Redesigning a minibinder for a zinc ribbon protein

The target is a putative zinc ribbon domain-containing protein from Bacillota.

Target sequence: MKSQHCQSCGMPMEEPQRAKEKDGTVNEEYCLYCYEEGQFKQPEITMEQMIDICVPFMKESGMPEEQARALLQQQLPTLSRWKAAEA

Starting binder sequence: NEYREILRNFIRNLRRILRRFRRARSRRDQERLEEKFFRVWQAYEALEWALEQNGEISEEIARLFREFLRIERELREEIRRARRARQ

The two are predicted to dock like this:
Amino acid sequence: MKSQHCQSCGMPMEEPQRAKEKDGTVNEEYCLYCYEEGQFKQPEITMEQMIDICVPFMKESGMPEEQARALLQQQLPTLSRWKAAEA
Amino acid sequence: NEYREILRNFIRNLRRILRRFRRARSRRDQERLEEKFFRVWQAYEALEWALEQNGEISEEIARLFREFLRIERELREEIRRARRARQ
Repeated sequence: MKSQHCQSCGMPMEEPQRAKEKDGTVNEEYCLYCYEEGQFKQPEITMEQMIDICVPFMKESGMPEEQARALLQQQLPTLSRWKAAEA
Repeated sequence: NEYREILRNFIRNLRRILRRFRRARSRRDQERLEEKFFRVWQAYEALEWALEQNGEISEEIARLFREFLRIERELREEIRRARRARQ
């Protein structure tokens, strides 16, 4: 079984949350909120901008902003999308 | 302590999502609530990971983890039922 977490935003995924390619096959790496029809919804953003997108959701869930940001800054660099950004 | 209050917020939000999901009348509303659920779960996993890095989990924290997981399982089942009904 491939990744249990979206390799772009870190969201845990089950089958319904996985993105699909243009031909309908399931993408095992990214969630449907980050990736659609074979490409990232926001292909030009930086990792810092992805963190800025995710923090409000974590705050709404009940985590203080400072803690949410710190945790995402630790987690996102380990994800495939952001590890390869300099390659 | 701070982690206790964050977990209580997660539980309150998860209960609210479950209640709203049971009342949801459209696929669009169900999908919005599904995203909110997975964002709460993302925040929960980030907090759980942070606590494991910092050592001992109190009995109170463990009880809150169990309550969160109980509601989480219930909501997953509701999501699965809704998905099957859309087939």

All structures and binding effects described here are computed predictions, not laboratory measurements.

What happens with isoleucine in place of the binder's Glu45, which hydrogen-bonds to target His5 and touches Pro12, and tryptophan in place of Leu47, which grazes target Met63, Gln67 and Leu71? The pair is predicted to impair binding. The binder cannot be placed reliably, so a lost hydrogen bond and an oversized ring both remain possible causes.

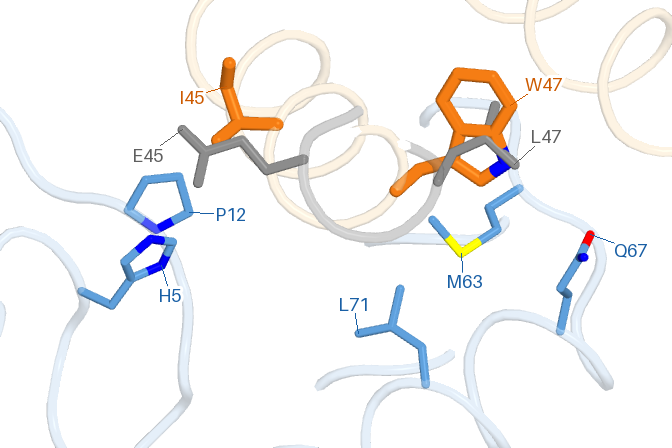
Isoleucine at 45 and tryptophan at 47 near target His5, Pro12, Met63 and Leu71, with old side chains gray, new ones orange and target residues blue. Each close-up shows one of several predicted models, with close polar atoms joined by dashes; the description keeps to bonds found in a majority of the models.

Returning to the starting design, what about leucine in place of both Glu35, which lies against target Tyr33, and Phe38, which meets target Met11 and Gln17? This variant far outperforms the start in silico and becomes the best design so far. The leucines keep those contacts, and Leu35 adds target Met11. Elsewhere, binder Glu2 gains a hydrogen bond to target Gln67, and binder Arg83 a salt bridge to target Glu14. Better nonpolar cover for the methionine may explain the gain, though neither substitution can be credited alone.

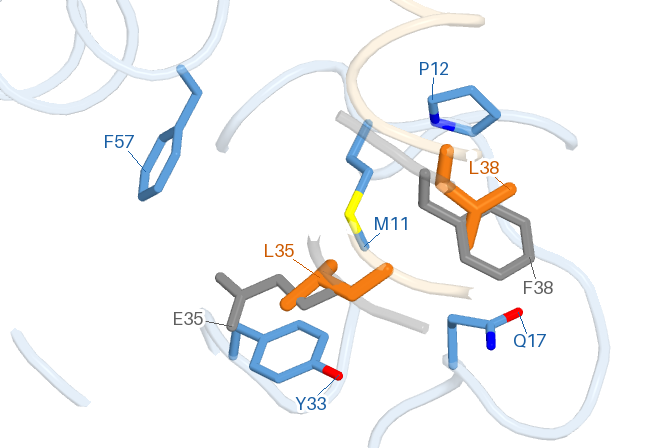
Leucines at 35 and 38, with target Met11, Gln17 and Tyr33.

Binder Arg39 rests against target Met11 and Phe57 and has a backbone hydrogen bond with Ser61. How does methionine fare in its place? Predicted binding falls sharply. Met39 keeps the other two contacts but loses target Met11, suggesting that arginine's reach, or perhaps its charge, matters here.

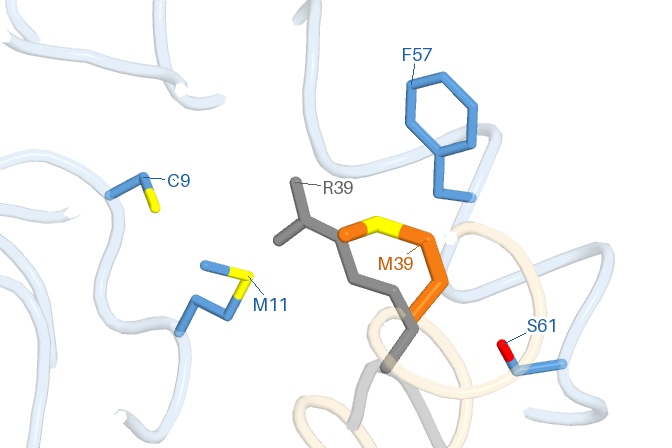
Methionine in place of Arg39, with target Met11, Phe57 and Ser61.

What does glutamate do in place of Ala43, which touches target Met58? It is predicted to impair binding severely, and no dependable arrangement of the complex emerges. A larger, charged side chain probably fits poorly against the methionine, where it would have to shed water without gaining a polar partner.

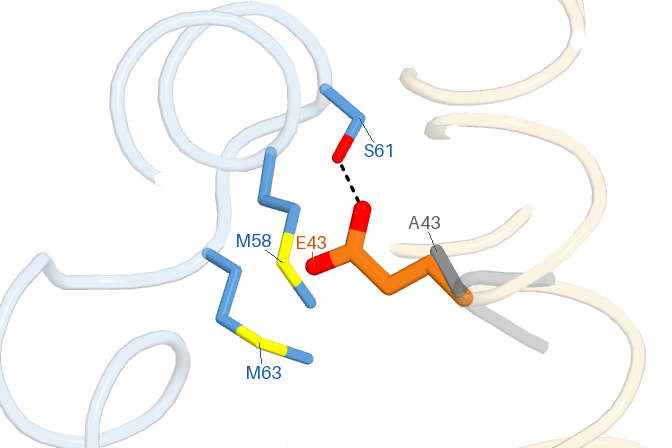
Glutamate in place of Ala43, with target Met58, Ser61 and Met63.

Binder Leu35 now contacts target Met11 and Tyr33. What follows from tryptophan in its place? The variant underperforms in silico. The ring keeps both contacts and extends to target Gln17 and Leu32, while binder Glu2 loses its hydrogen bond. These changes do not clearly explain the result, but touching more residues evidently need not mean a better fit.

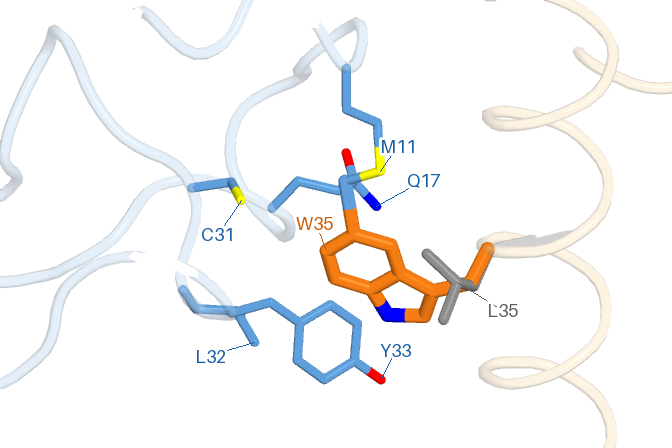
Tryptophan in place of Leu35, with target Met11, Gln17, Leu32 and Tyr33.

How does the binder respond to leucine in place of Arg39, beside target Met11, Phe57 and Ser61, together with tryptophan in place of Ala43, beside target Met58? Modelled binding is much poorer, and the binder's position becomes uncertain. Leucine may be too short at one site or tryptophan too bulky at the other; the two effects cannot be separated.

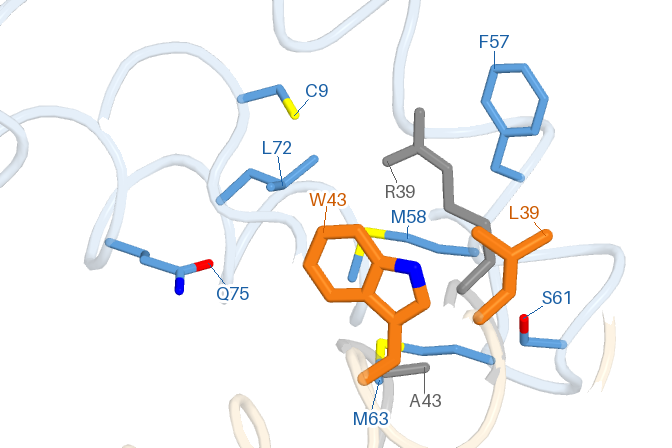
Leucine at 39 and tryptophan at 43, with target Phe57, Met58, Ser61 and Met63.

Binder Ile6 touches target Met63 and Pro64, while binder Glu45 hydrogen-bonds to target His5. What comes of serine in place of Ile6 and isoleucine in place of Glu45? Together they greatly underperform in silico, leaving no trustworthy view of the contacts. Both variants carrying Ile45 have lost ground, which hints that the glutamate is useful, but each includes another change, here the removal of a nonpolar side chain.

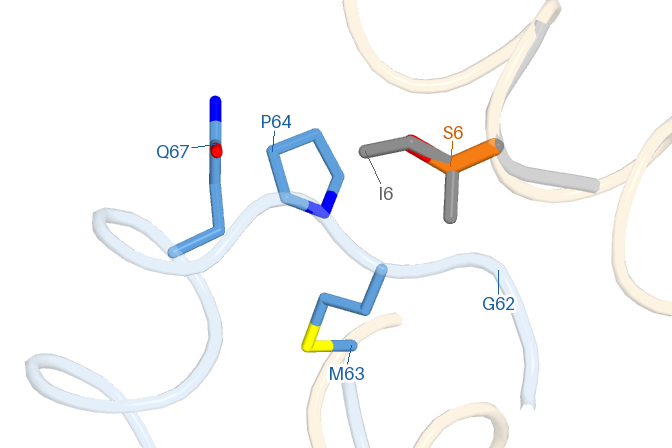
Serine in place of Ile6, laid onto the earlier design's pose, with target Met63, Pro64 and Gln67.

What is the effect of aspartate in place of Glu2, the hydrogen-bond partner of target Gln67? Predicted binding is about the same, and Glu2 stays. The shorter side chain makes no lasting contact with the target, so this bond appears dispensable, and its loss probably does not explain the setbacks in other variants.

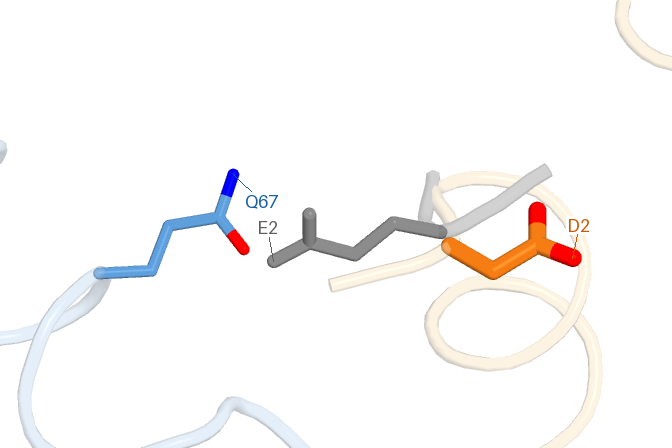
Aspartate in place of Glu2, with target Gln67.

And aspartate in place of Asn13, which hydrogen-bonds to the target backbone at Glu60 and Ser61? This is predicted to impair binding greatly. Asp13 only brushes those residues, and binder Asn9 loses its hold on target Gly62. Asparagine can donate hydrogen bonds to backbone carbonyls, whereas aspartate cannot, and the new negative charge may also repel target Glu60.

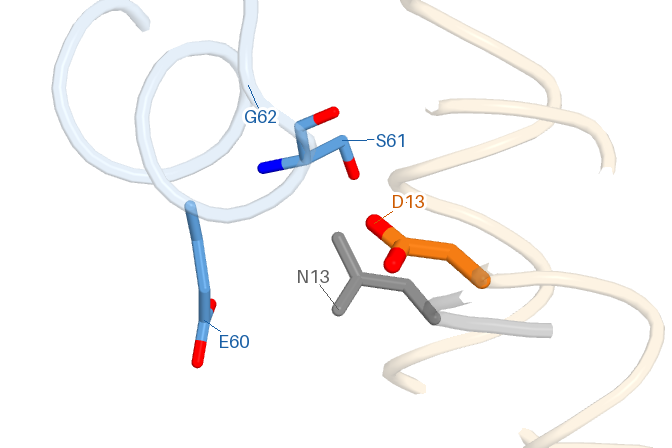
Aspartate in place of Asn13, with target Glu60, Ser61 and Gly62.

In the binder's second helix, Leu47 meets target Met63 and Ala50 lightly touches target Leu71. What if proline takes the place of Leu47 and serine that of Ala50? The computed result is far worse, with no reliable placement on the target. Proline lacks the backbone hydrogen a helix needs and may distort this one, although serine could contribute too.

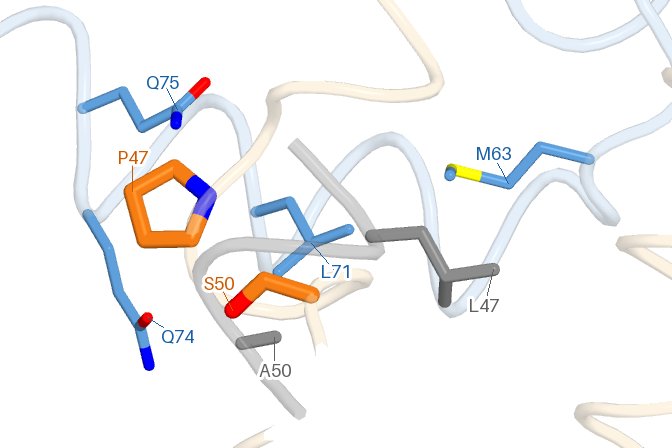
Proline at 47 and serine at 50, laid onto the earlier design's pose, with target Met63 and Leu71.

How does isoleucine perform in place of Arg39, against target Met11, Phe57 and Ser61? It underperforms by a wide margin in silico. Like methionine, it retains target Phe57 and Ser61 but misses Met11, and binder Val40 also loses its backbone hydrogen bond to target Ser61. Nonpolar character alone seems insufficient at this position.

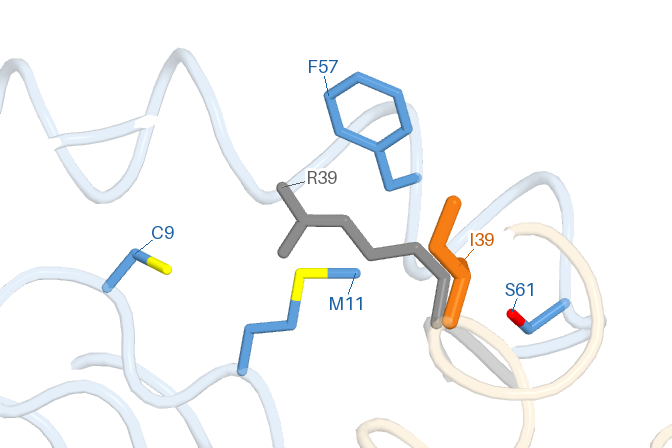
Isoleucine in place of Arg39, with target Met11, Phe57 and Ser61.

Binder Phe10 lies across target Ser61, Gly62 and Met63. What does tyrosine in its place bring? The substitution is predicted to impair binding. The ring loses target Met63, and binder Ile6 parts from target Pro64. Accommodating the extra hydroxyl may nudge the first helix away from this loop.

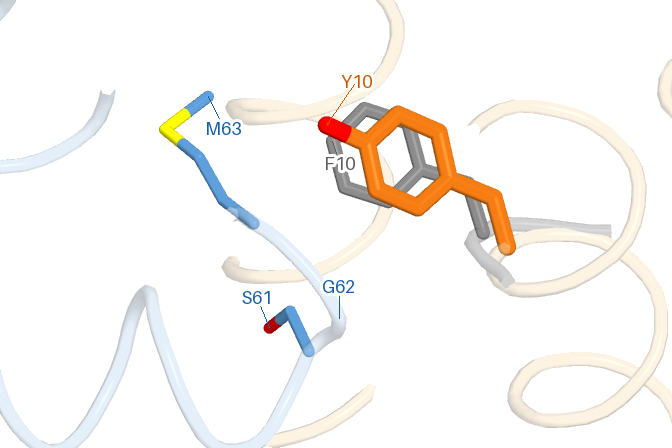
Tyrosine in place of Phe10, with target Ser61, Gly62 and Met63.

What about phenylalanine in place of Arg39, next to target Met11, Phe57 and Ser61, plus tyrosine in place of Trp41, which covers target Pro12? Modelled binding weakens. Both rings preserve the nonpolar contacts, but position 39 loses its backbone hydrogen bond. Reaching target Met11 may be why this setback is smaller than with methionine or isoleucine, though the second substitution clouds the comparison.

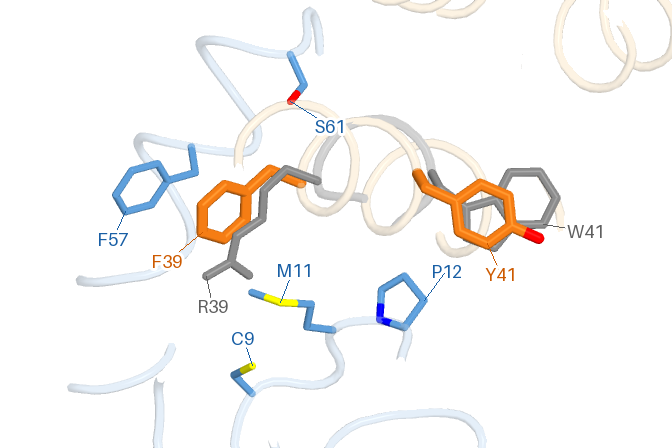
Phenylalanine at 39 and tyrosine at 41, with target Met11, Pro12, Phe57 and Ser61.

Binder Ala46 touches target Leu71. What happens with arginine in its place? It is predicted to improve binding, and this becomes the best design so far. The binder shifts, and Arg46 reaches target Gly10, Met11, Met58 and Leu72, with a hydrogen bond to the backbone of Cys9 and a backbone hydrogen bond with Gln75. Filling space that alanine leaves empty seems to outweigh binder Leu35 losing target Met11 and Tyr33.

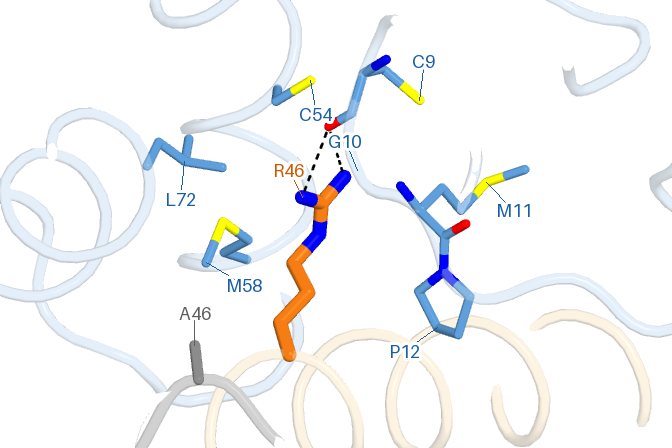
Arginine in place of Ala46, with target Cys9, Gly10, Met11, Met58 and Leu72.

With Arg46 retained, what does glycine do in place of Gln53, which skims target Gln74 and Gln75? Predicted binding hardly changes, and the substitution is not kept. Gly53 has no persistent target contact, which suggests that this position contributes little to the interface.

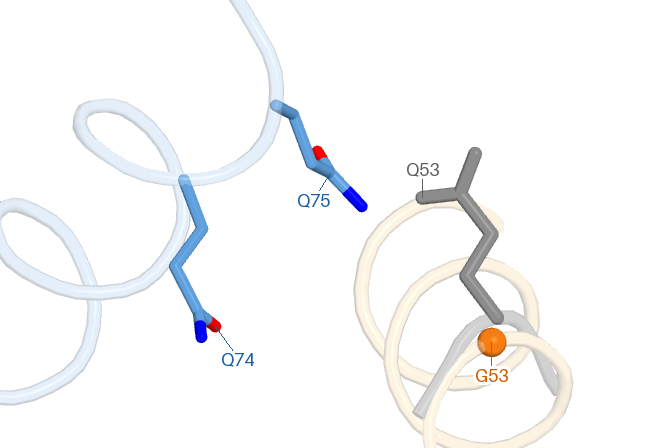
Glycine in place of Gln53, with target Gln74 and Gln75.

Binder Asn9 sits against target Gly62 and hydrogen-bonds to its backbone. How does tyrosine compare in its place? It underperforms in silico. The ring still touches the glycine, but the hydrogen bond disappears, as does the one from binder Asn13 to target Ser61. A small amide probably matches this stretch of backbone better than a large ring.

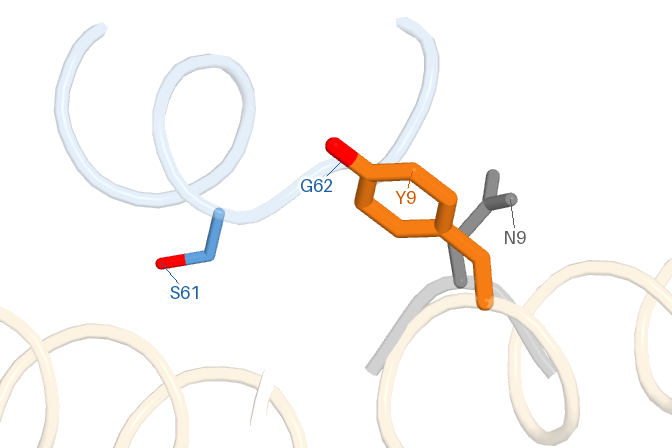
Tyrosine in place of Asn9, with target Ser61 and Gly62.

What results from leucine in place of Arg46, whose contacts span target Cys9, Gly10, Met11, Met58, Leu72 and Gln75? The variant outperforms the best design so far in silico and replaces it. The binder shifts again, Leu46 settles against target Leu71, Leu72 and Gln75, and binder Leu35 regains target Met11. Both arginine and leucine reach further than alanine, but leucine may better suit the nonpolar face of this target helix.

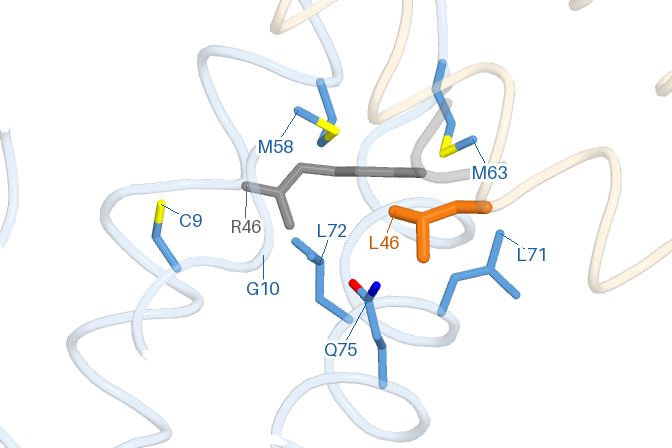
Leucine in place of Arg46, with target Met58, Leu71, Leu72 and Gln75.

Binder Leu38 contacts target Met11 and Gln17. What changes with alanine in its place? The two designs perform about equally in silico, so Leu38 remains. Ala38 still touches target Met11, but both it and binder Glu34 lose target Gln17, implying that those glutamine contacts add little.

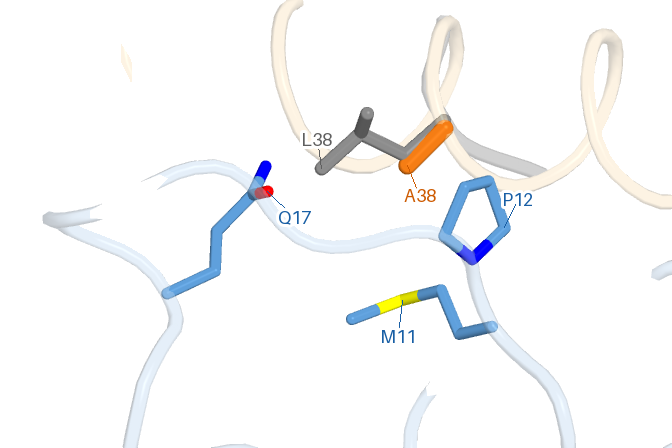
Alanine in place of Leu38, with target Met11, Pro12 and Gln17.

The best design overall carries leucine in place of Glu35, Phe38 and Ala46. It is predicted to bind far better than the starting design, and its interface is modelled with confidence.

Final binder sequence: NEYREILRNFIRNLRRILRRFRRARSRRDQERLELKFLRVWQAYELLEWALEQNGEISEEIARLFREFLRIERELREEIRRARRARQ

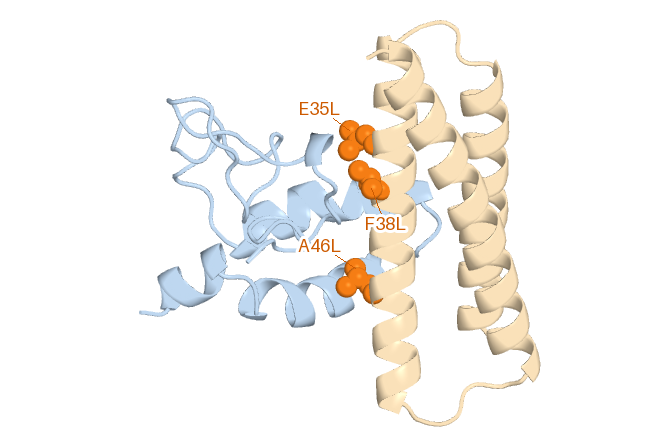
The whole final complex, with the target pale blue, the binder pale orange and the side chains that differ from the start as orange spheres.

The predictions favor a binder whose second helix presents medium-sized nonpolar side chains to two target patches: Leu35 and Leu38 around Met11 and Tyr33, and Leu46 against Leu71 and Leu72. Position 38 tolerates alanine, while tryptophan at 35 is a step back. Between these patches, binder Arg39 is preferred to every replacement tried, and position 43, facing target Met58, seems best kept small. Binder Trp41 and Gln42 cover the target loop around Pro12, Glu45 bonds to target His5, and Arg76 and Arg83 pair with target Glu14, though none of these is tested alone.

On the first helix, the predictions favor Asn9 and Asn13 as hydrogen-bond donors to the target backbone from Glu60 to Gly62, with nonpolar Phe10, and probably Ile6, beside target Met63 and Pro64. Binder positions 2 and 53 appear more forgiving. The changes to avoid are negative charge at 13 or 43, tyrosine at 9 or 10, nonpolar replacements for Arg39 and, on the weaker evidence of paired substitutions, a bulky ring at 43, isoleucine at 45 or proline within the second helix.